Side-chain replacements in a minibinder against a lipocalin-like protein

The target was a lipocalin-like domain-containing protein from Flavobacteriaceae.

Target sequence: MKKILILFLSLSLFTACSDDDDASVEGNIVGTWLLVEANNVPGFTVNECTGRSTITFNADNTASSTFYTMVEDNCVSDTDSGTWSSSSSSQYTIKIPGFDDPVTGTVVFNNENKFTFTPNMLPGSSLTFERN

Starting binder: DALEEFRQVLARKEARGRQWNREARRLTRQIEAIERAGDGADERRYRRLKDELARLIVKADLLTMLYNIAYAYYQAQLAREAAAQ

Folding the sequences together gives this model.
Amino acid sequence: MKKILILFLSLSLFTACSDDDDASVEGNIVGTWLLVEANNVPGFTVNECTGRSTITFNADNTASSTFYTMVEDNCVSDTDSGTWSSSSSSQYTIKIPGFDDPVTGTVVFNNENKFTFTPNMLPGSSLTFERN
Amino acid sequence: DALEEFRQVLARKEARGRQWNREARRLTRQIEAIERAGDGADERRYRRLKDELARLIVKADLLTMLYNIAYAYYQAQLAREAAAQ
């Protein structure tokens, strides 16, 4: 009984230590990123037009976004400027003043050229970006 | 509290939407006046107004998407709090 419990407890500690080896890849968000996927975003899909959309994060904490959508028969864009900040390696906030409300969420780097953003208030939704 | 935060987000987006709808209507009236005149003398202004309206429509589409997302989560939060009562 006691010997079996001690062995099982030791195995659990080893397994717990191994979980950190599969943590998210650290990356650098600075750069220009292309929108490639939207998961569970109501009323929005990535297509030939919206998939041209980008977000740029600058080292000086300025940001810009260029959003594409169809206006009549034309794929039209609009560019907005804002700021970004980070409170941890995975928590990011983006502020575009014309839209009033900052968006805070989790950034997970799949690799140095790809990340997925999950807003804190929208844990079932995500946007995936690739370095452009 | 979460419900009040969502209500304020929705209210700000509604106010911004009304503002941009008013701006879109203003641009449309100016464009239509140039089109009725039909002389082509104001072509640079006409082109600029058309481009400005197109960009505003893109911005309004993004706002609508953000509003719909916030609304869906507001409704989900309402349901969670009702179930906990």

Every structure and change in binding described here was computed, not measured.

The first trial changed the binder's Arg12 to Met, in the first helix, where the arginine formed a salt bridge with the target's Asp101. The variant was predicted to bind far more weakly than the start, which remained the incumbent, or best design so far. It could not be placed reliably on the target, perhaps because neutral methionine cannot pair with an acid.

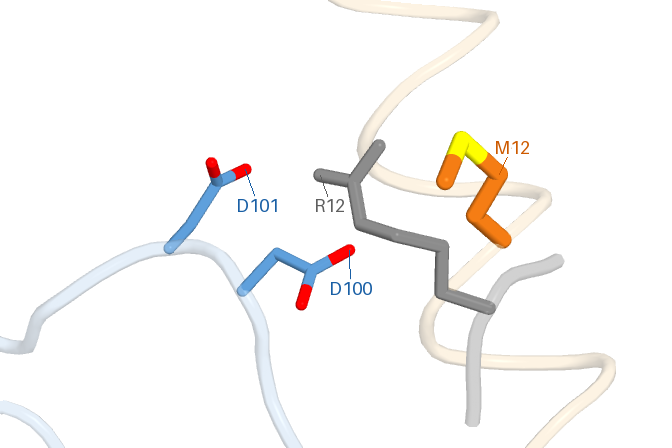
Arg12 to Met, with the old side chain gray, the new one orange, and the target's Asp100 and Asp101 blue. The close-ups each come from a single predicted structure, whose polar contacts are dashed; the discussion ignores those that don't recur across predictions.

Next came Ala54 to Arg, in the second helix, where alanine rested against the target's Val76. This was expected to be a weaker binder. Arginine only grazed Val76, the binder shifted, and its Lys13 and Lys59 lost contacts with the target's Phe99. A long, charged side chain probably suited this nonpolar spot poorly.

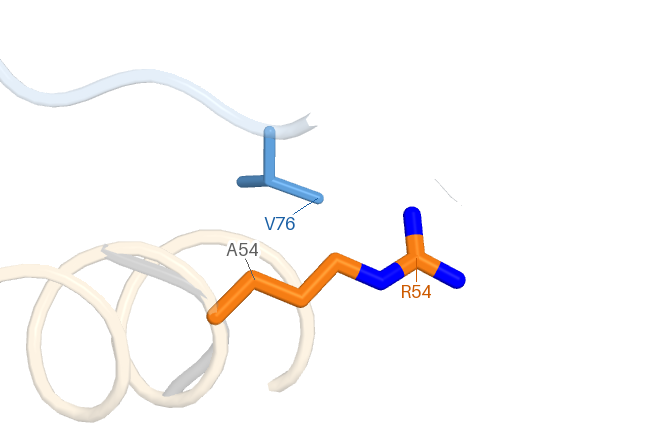
Ala54 to Arg beside the target's Val76, with the old binder laid onto the new pose.

The third trial changed the second helix's Ala76 to Leu, at a position with no lasting target contact. The variant was predicted to bind more tightly and became the incumbent. Leucine made no steady contact either, so the contacts did not explain the gain.

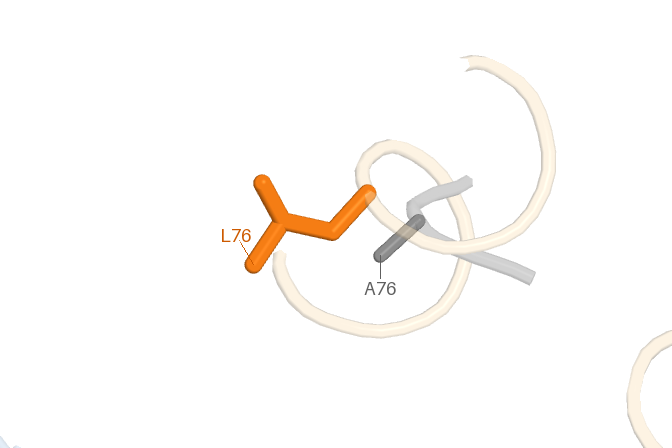
Ala76 to Leu, with no target residue near enough to draw.

The fourth trial combined Ala2 to Leu, Lys59 to Arg and Leu62 to Tyr. Ala2 lay free of the target; in the second helix, Lys59 paired with the target's Asp78, and Leu62 nestled against its Phe67 and Phe99. Predicted binding was far weaker. Leu2 brushed the target's Met121, Arg59 kept the salt bridge, and Tyr62 additionally reached the target's Phe44 and hydrogen-bonded to its Tyr68 backbone. The binder's Val58 lost the target's Ser77. Tyrosine may have been too bulky, though this trial could not apportion blame.

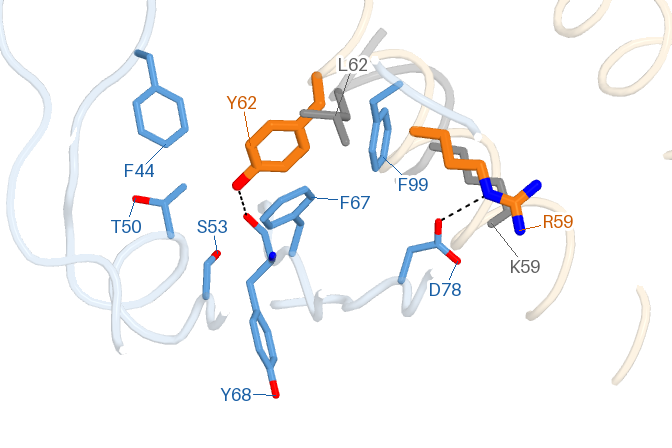
Leu62 to Tyr and Lys59 to Arg, with target residues including Phe44, Phe67, Tyr68, Asp78 and Phe99.

The fifth trial changed Tyr73 to Leu. This second-helix tyrosine lay against the target's Leu122 and hydrogen-bonded to its Gly124 and Ser125. The result was expected to be a weaker binder. Leucine touched the target's Met121 and Leu122 without those bonds, while the binder's Phe6 lost Met121. Possibly a branched side chain here disturbed the neighboring packing.

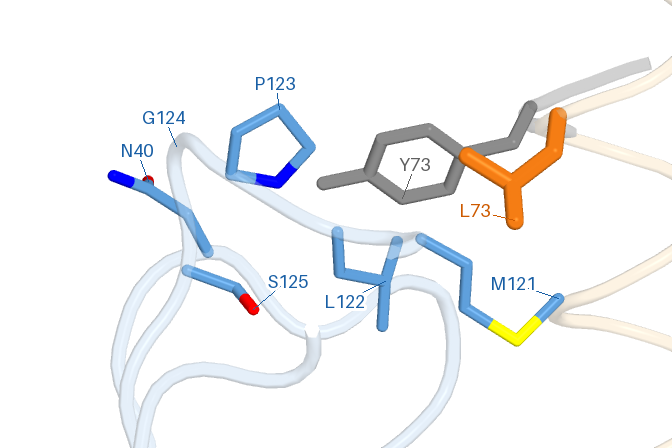
Tyr73 to Leu, with the target's Asn40 and Met121 through Ser125.

The sixth trial made three second-helix replacements: Arg55 to Leu, Asp61 to Val and Tyr73 to His. Arg55 skimmed the target's Ser77 and Asp78, Asp61 met its Thr69, and Tyr73 held its Leu122, Gly124 and Ser125. The combination was predicted to bind far more weakly. No dependable bound arrangement emerged, leaving the cause unresolved.

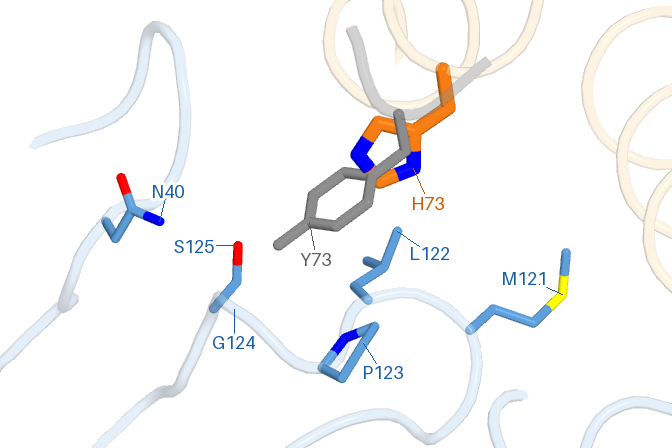
Tyr73 to His, laid onto the earlier design's pose, near the target's Asn40 and Met121 through Ser125.

Phe6 to Tyr, Ala54 to Leu and Ile57 to Val came together in the seventh trial. The first helix's Phe6 touched the target's Met121; on the second, Ala54 grazed the target's Val71 and Val76, and Ile57 leaned on Val71. A much weaker binder was expected. Tyr6 added a hydrogen bond to Met121's backbone, Leu54 pressed against both valines, and Val57 kept Val71, but the binder's Val58 lost the target's Phe67. That loss may have outweighed the additions.

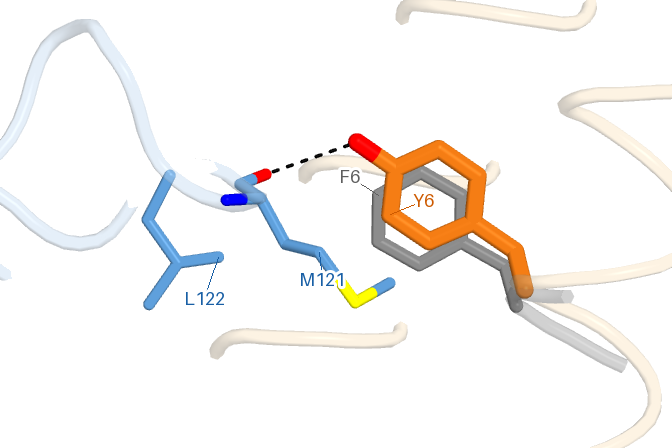
Phe6 to Tyr beside the target's Met121 and Leu122.

The eighth trial changed Lys13 to His. This first-helix lysine formed salt bridges with the target's Asp100 and Asp101 and hydrogen-bonded to its Phe99 backbone. The variant was predicted to bind far more weakly. Histidine merely rested on Asp101, while the binder's Arg12 gained contact with Asp100. Perhaps histidine stayed against the acidic loop without compensating its charge.

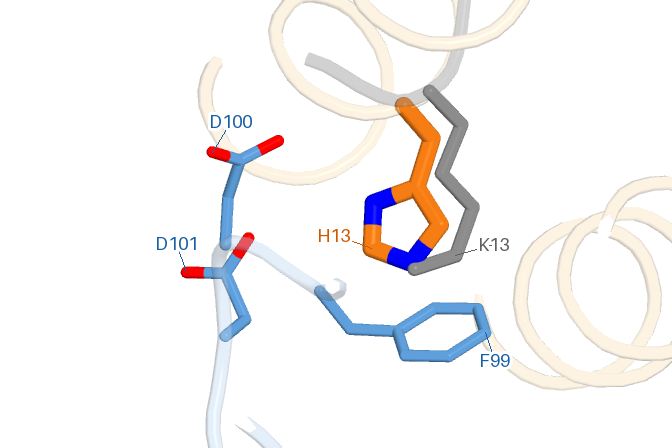
Lys13 to His, with the target's Phe99, Asp100 and Asp101.

The ninth trial joined Ala2 to Leu, Lys13 to Phe and Tyr73 to Ser. Ala2 had no steady partner, Lys13 held the target's acidic loop, and Tyr73 its Leu122, Gly124 and Ser125. This design was expected to be a stronger binder, and all three replacements entered the incumbent. Neither Leu2 nor Phe13 held the target, while Ser73 touched its Met121 and hydrogen-bonded to that backbone. The binder shifted, bringing its Arg12 and Ala72 against the target's Asp100 and Leu122, respectively. A smaller residue 73 may have allowed this, but no replacement could be credited alone.

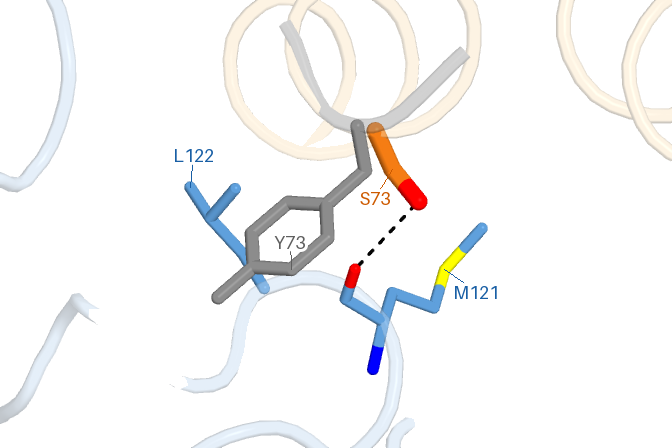
Tyr73 to Ser near the target's Met121 and Leu122, with the old binder laid onto the new pose.

The tenth trial brought Arg16 to Asn, Asn21 to Tyr and Leu63 to Tyr. In the first helix, Arg16 bonded to the target's Gly98 backbone and Asp100, and Asn21 had no steady partner; the second helix's Leu63 touched the target's Phe99. Predicted binding fell sharply. Asn16 scarcely reached arginine's partners, Tyr21 stayed free, and Tyr63 kept Phe99, which the binder's Lys59 lost as the pose moved. Losing arginine's salt bridge plausibly contributed.

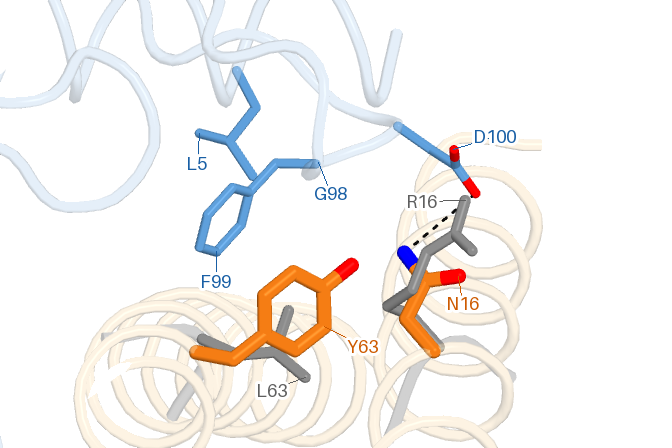
Leu63 to Tyr and Arg16 to Asn, with the target's Leu5, Gly98, Phe99 and Asp100.

The eleventh trial changed Leu62 to Lys, against the target's Phe67 and Phe99. It was predicted to bind more weakly. Lysine kept both rings, adding a hydrogen bond to the target's Ser65 and a salt bridge to its Asp80, but the binder shifted and its Lys59 left Phe99. The new bonds probably did not repay placing a charge among aromatic rings.

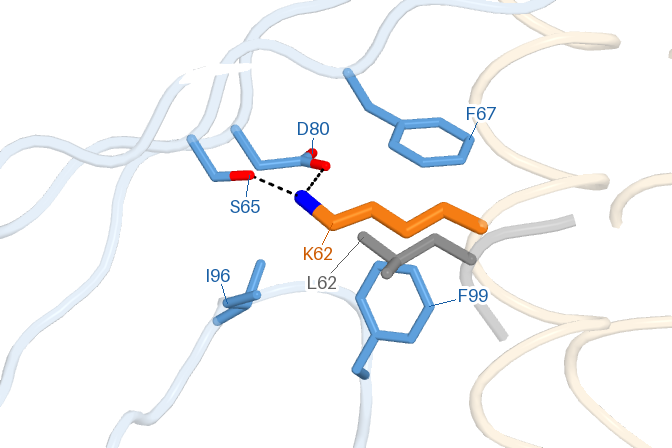
Leu62 to Lys among the target's Ser65, Phe67, Asp80, Ile96 and Phe99.

The twelfth trial combined Ile57 to Leu, Ala60 to Glu and Asp61 to Ile along the second helix. Ile57 touched the target's Val71, Ala60 had no steady contact, and Asp61 hydrogen-bonded to the target's Thr69. This was expected to be a far weaker binder, and its placement was uncertain. As in the sixth trial, Asp61 had become nonpolar, a suggestive link that neither trial isolated.

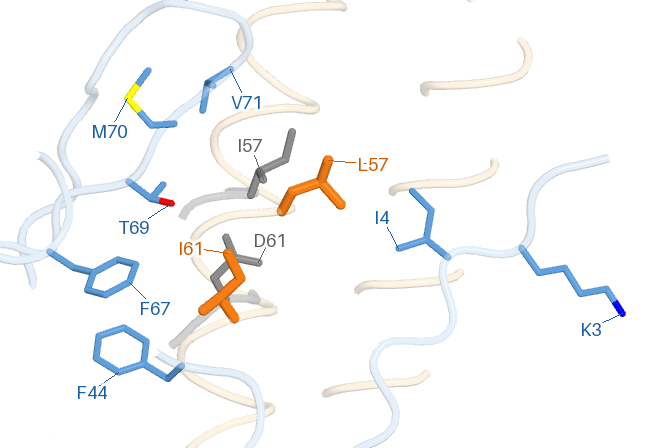
Asp61 to Ile and Ile57 to Leu, with target residues including Phe67, Thr69, Met70 and Val71.

The thirteenth trial changed only Ile57 to Glu, beside the target's Val71. Predicted binding was about the same, and the incumbent stayed. Glutamate still lay against Val71, presumably using its carbon stem while its charge faced water.

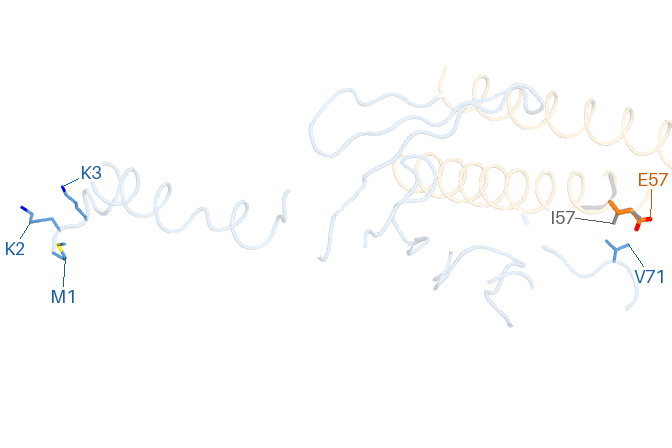
Ile57 to Glu, with the target's Met1, Lys2, Lys3 and Val71.

In the fourteenth trial came Arg12 to Glu, Leu62 to Met and Leu76 to Ile. Arg12 engaged the target's Asp100 and Asp101, Leu62 met its Phe67 and Phe99, and Leu76 brushed its Leu122. The variant was predicted to bind far more weakly, with no trustworthy pose. Repulsion between Glu12 and the acidic loop was a likely contributor, consistent with the first trial.

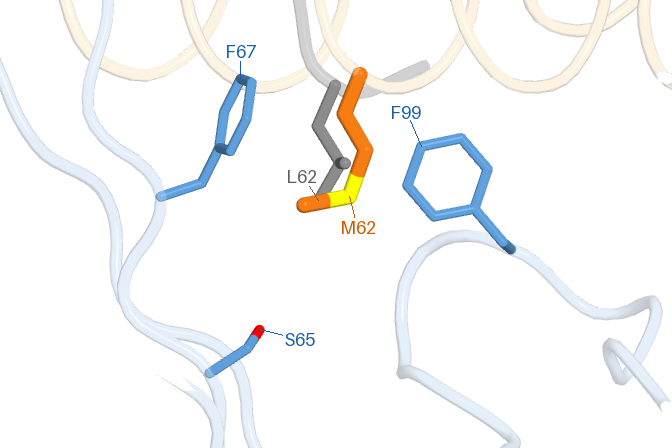
Leu62 to Met, with the target's Ser65, Phe67 and Phe99.

The fifteenth trial changed Val9 to Ala, where the first helix rested on the target's Asp101. Expected binding was essentially unchanged, so valine stayed. Alanine hardly reached Asp101, and the target's Met121 lost the binder's Phe6 but gained its Ile69. These small changes may have balanced out.

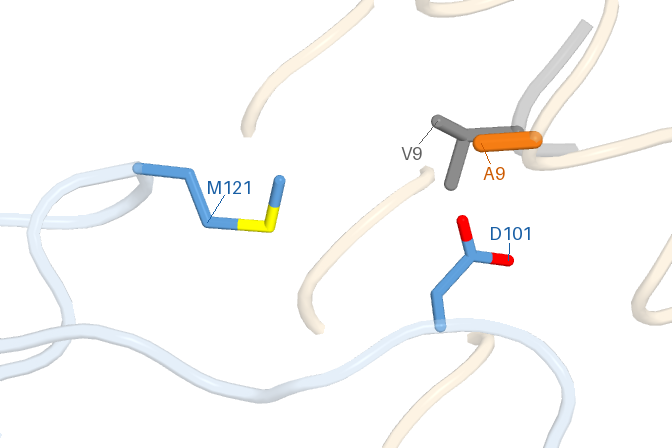
Val9 to Ala, with the target's Asp101 and Met121.

The sixteenth trial tried Leu62 to Tyr alone, against the target's Phe67 and Phe99. A far weaker binder was predicted. Tyrosine touched both rings, but the binder moved and its Lys59 lost Phe99. The site apparently had little tolerance for a larger, more polar side chain.

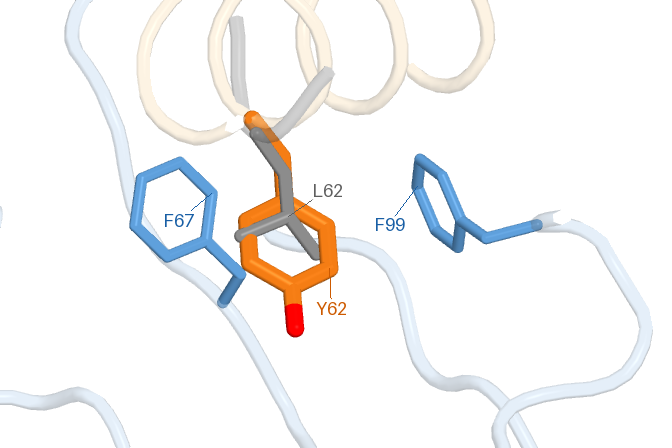
Leu62 to Tyr beside the target's Phe67 and Phe99.

The seventeenth trial changed Ser73 to Gly, where serine touched the target's Met121 and hydrogen-bonded to its backbone. The variant was predicted to bind more tightly and became the incumbent. Glycine only skimmed the target's Met121 and Leu122, but the binder shifted and its Ile69 reached the target's Pro119. Removing the side chain may have let the helix settle better.

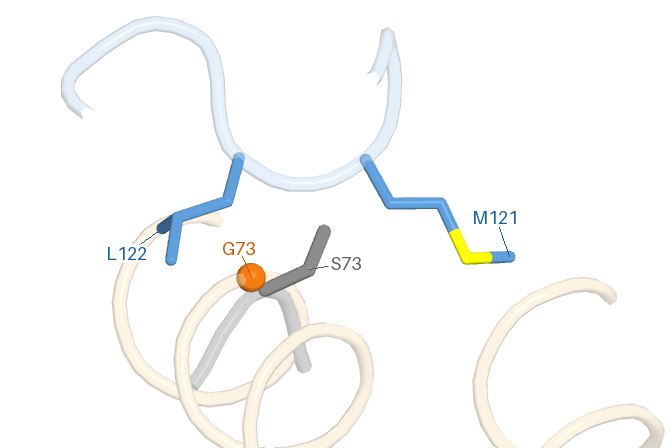
Ser73 to Gly beside the target's Met121 and Leu122.

That design was the best overall, and was expected to be a far stronger binder than the start. It carried Leu2, Phe13, Gly73 and Leu76.

Final binder: DLLEEFRQVLARFEARGRQWNREARRLTRQIEAIERAGDGADERRYRRLKDELARLIVKADLLTMLYNIAYAGYQLQLAREAAAQ

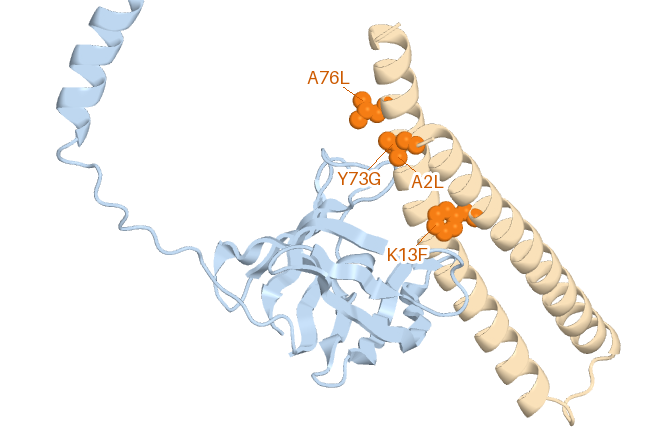
The final complex, with the target pale blue, the binder pale orange, and side chains differing from the start as orange spheres.

What, then, did this target want? The predictions favored arginines at binder positions 12 and, less certainly, 16, facing the target's Asp100 and Asp101. In the best model, the binder's Trp20, Leu62, Leu63 and Leu66 surrounded the target's Phe99, while its own Phe6, Val58, Met65, Ile69 and Ala72 extended the nonpolar surface. Lys59 paired with the target's Asp78 and Asp80, and Asp61 bonded to its Thr69, although most of these positions were never tested alone.

On the binder, the predictions also favored leucine at 62 and 76 and a very small residue at 73, while tolerating Ala9 and Glu57. They disfavored removing the positive charge at 12, histidine at 13, arginine at 54, tyrosine or lysine at 62, leucine at 73, and possibly a nonpolar residue at 61. Overall fit appeared to matter more than any added hydrogen bond.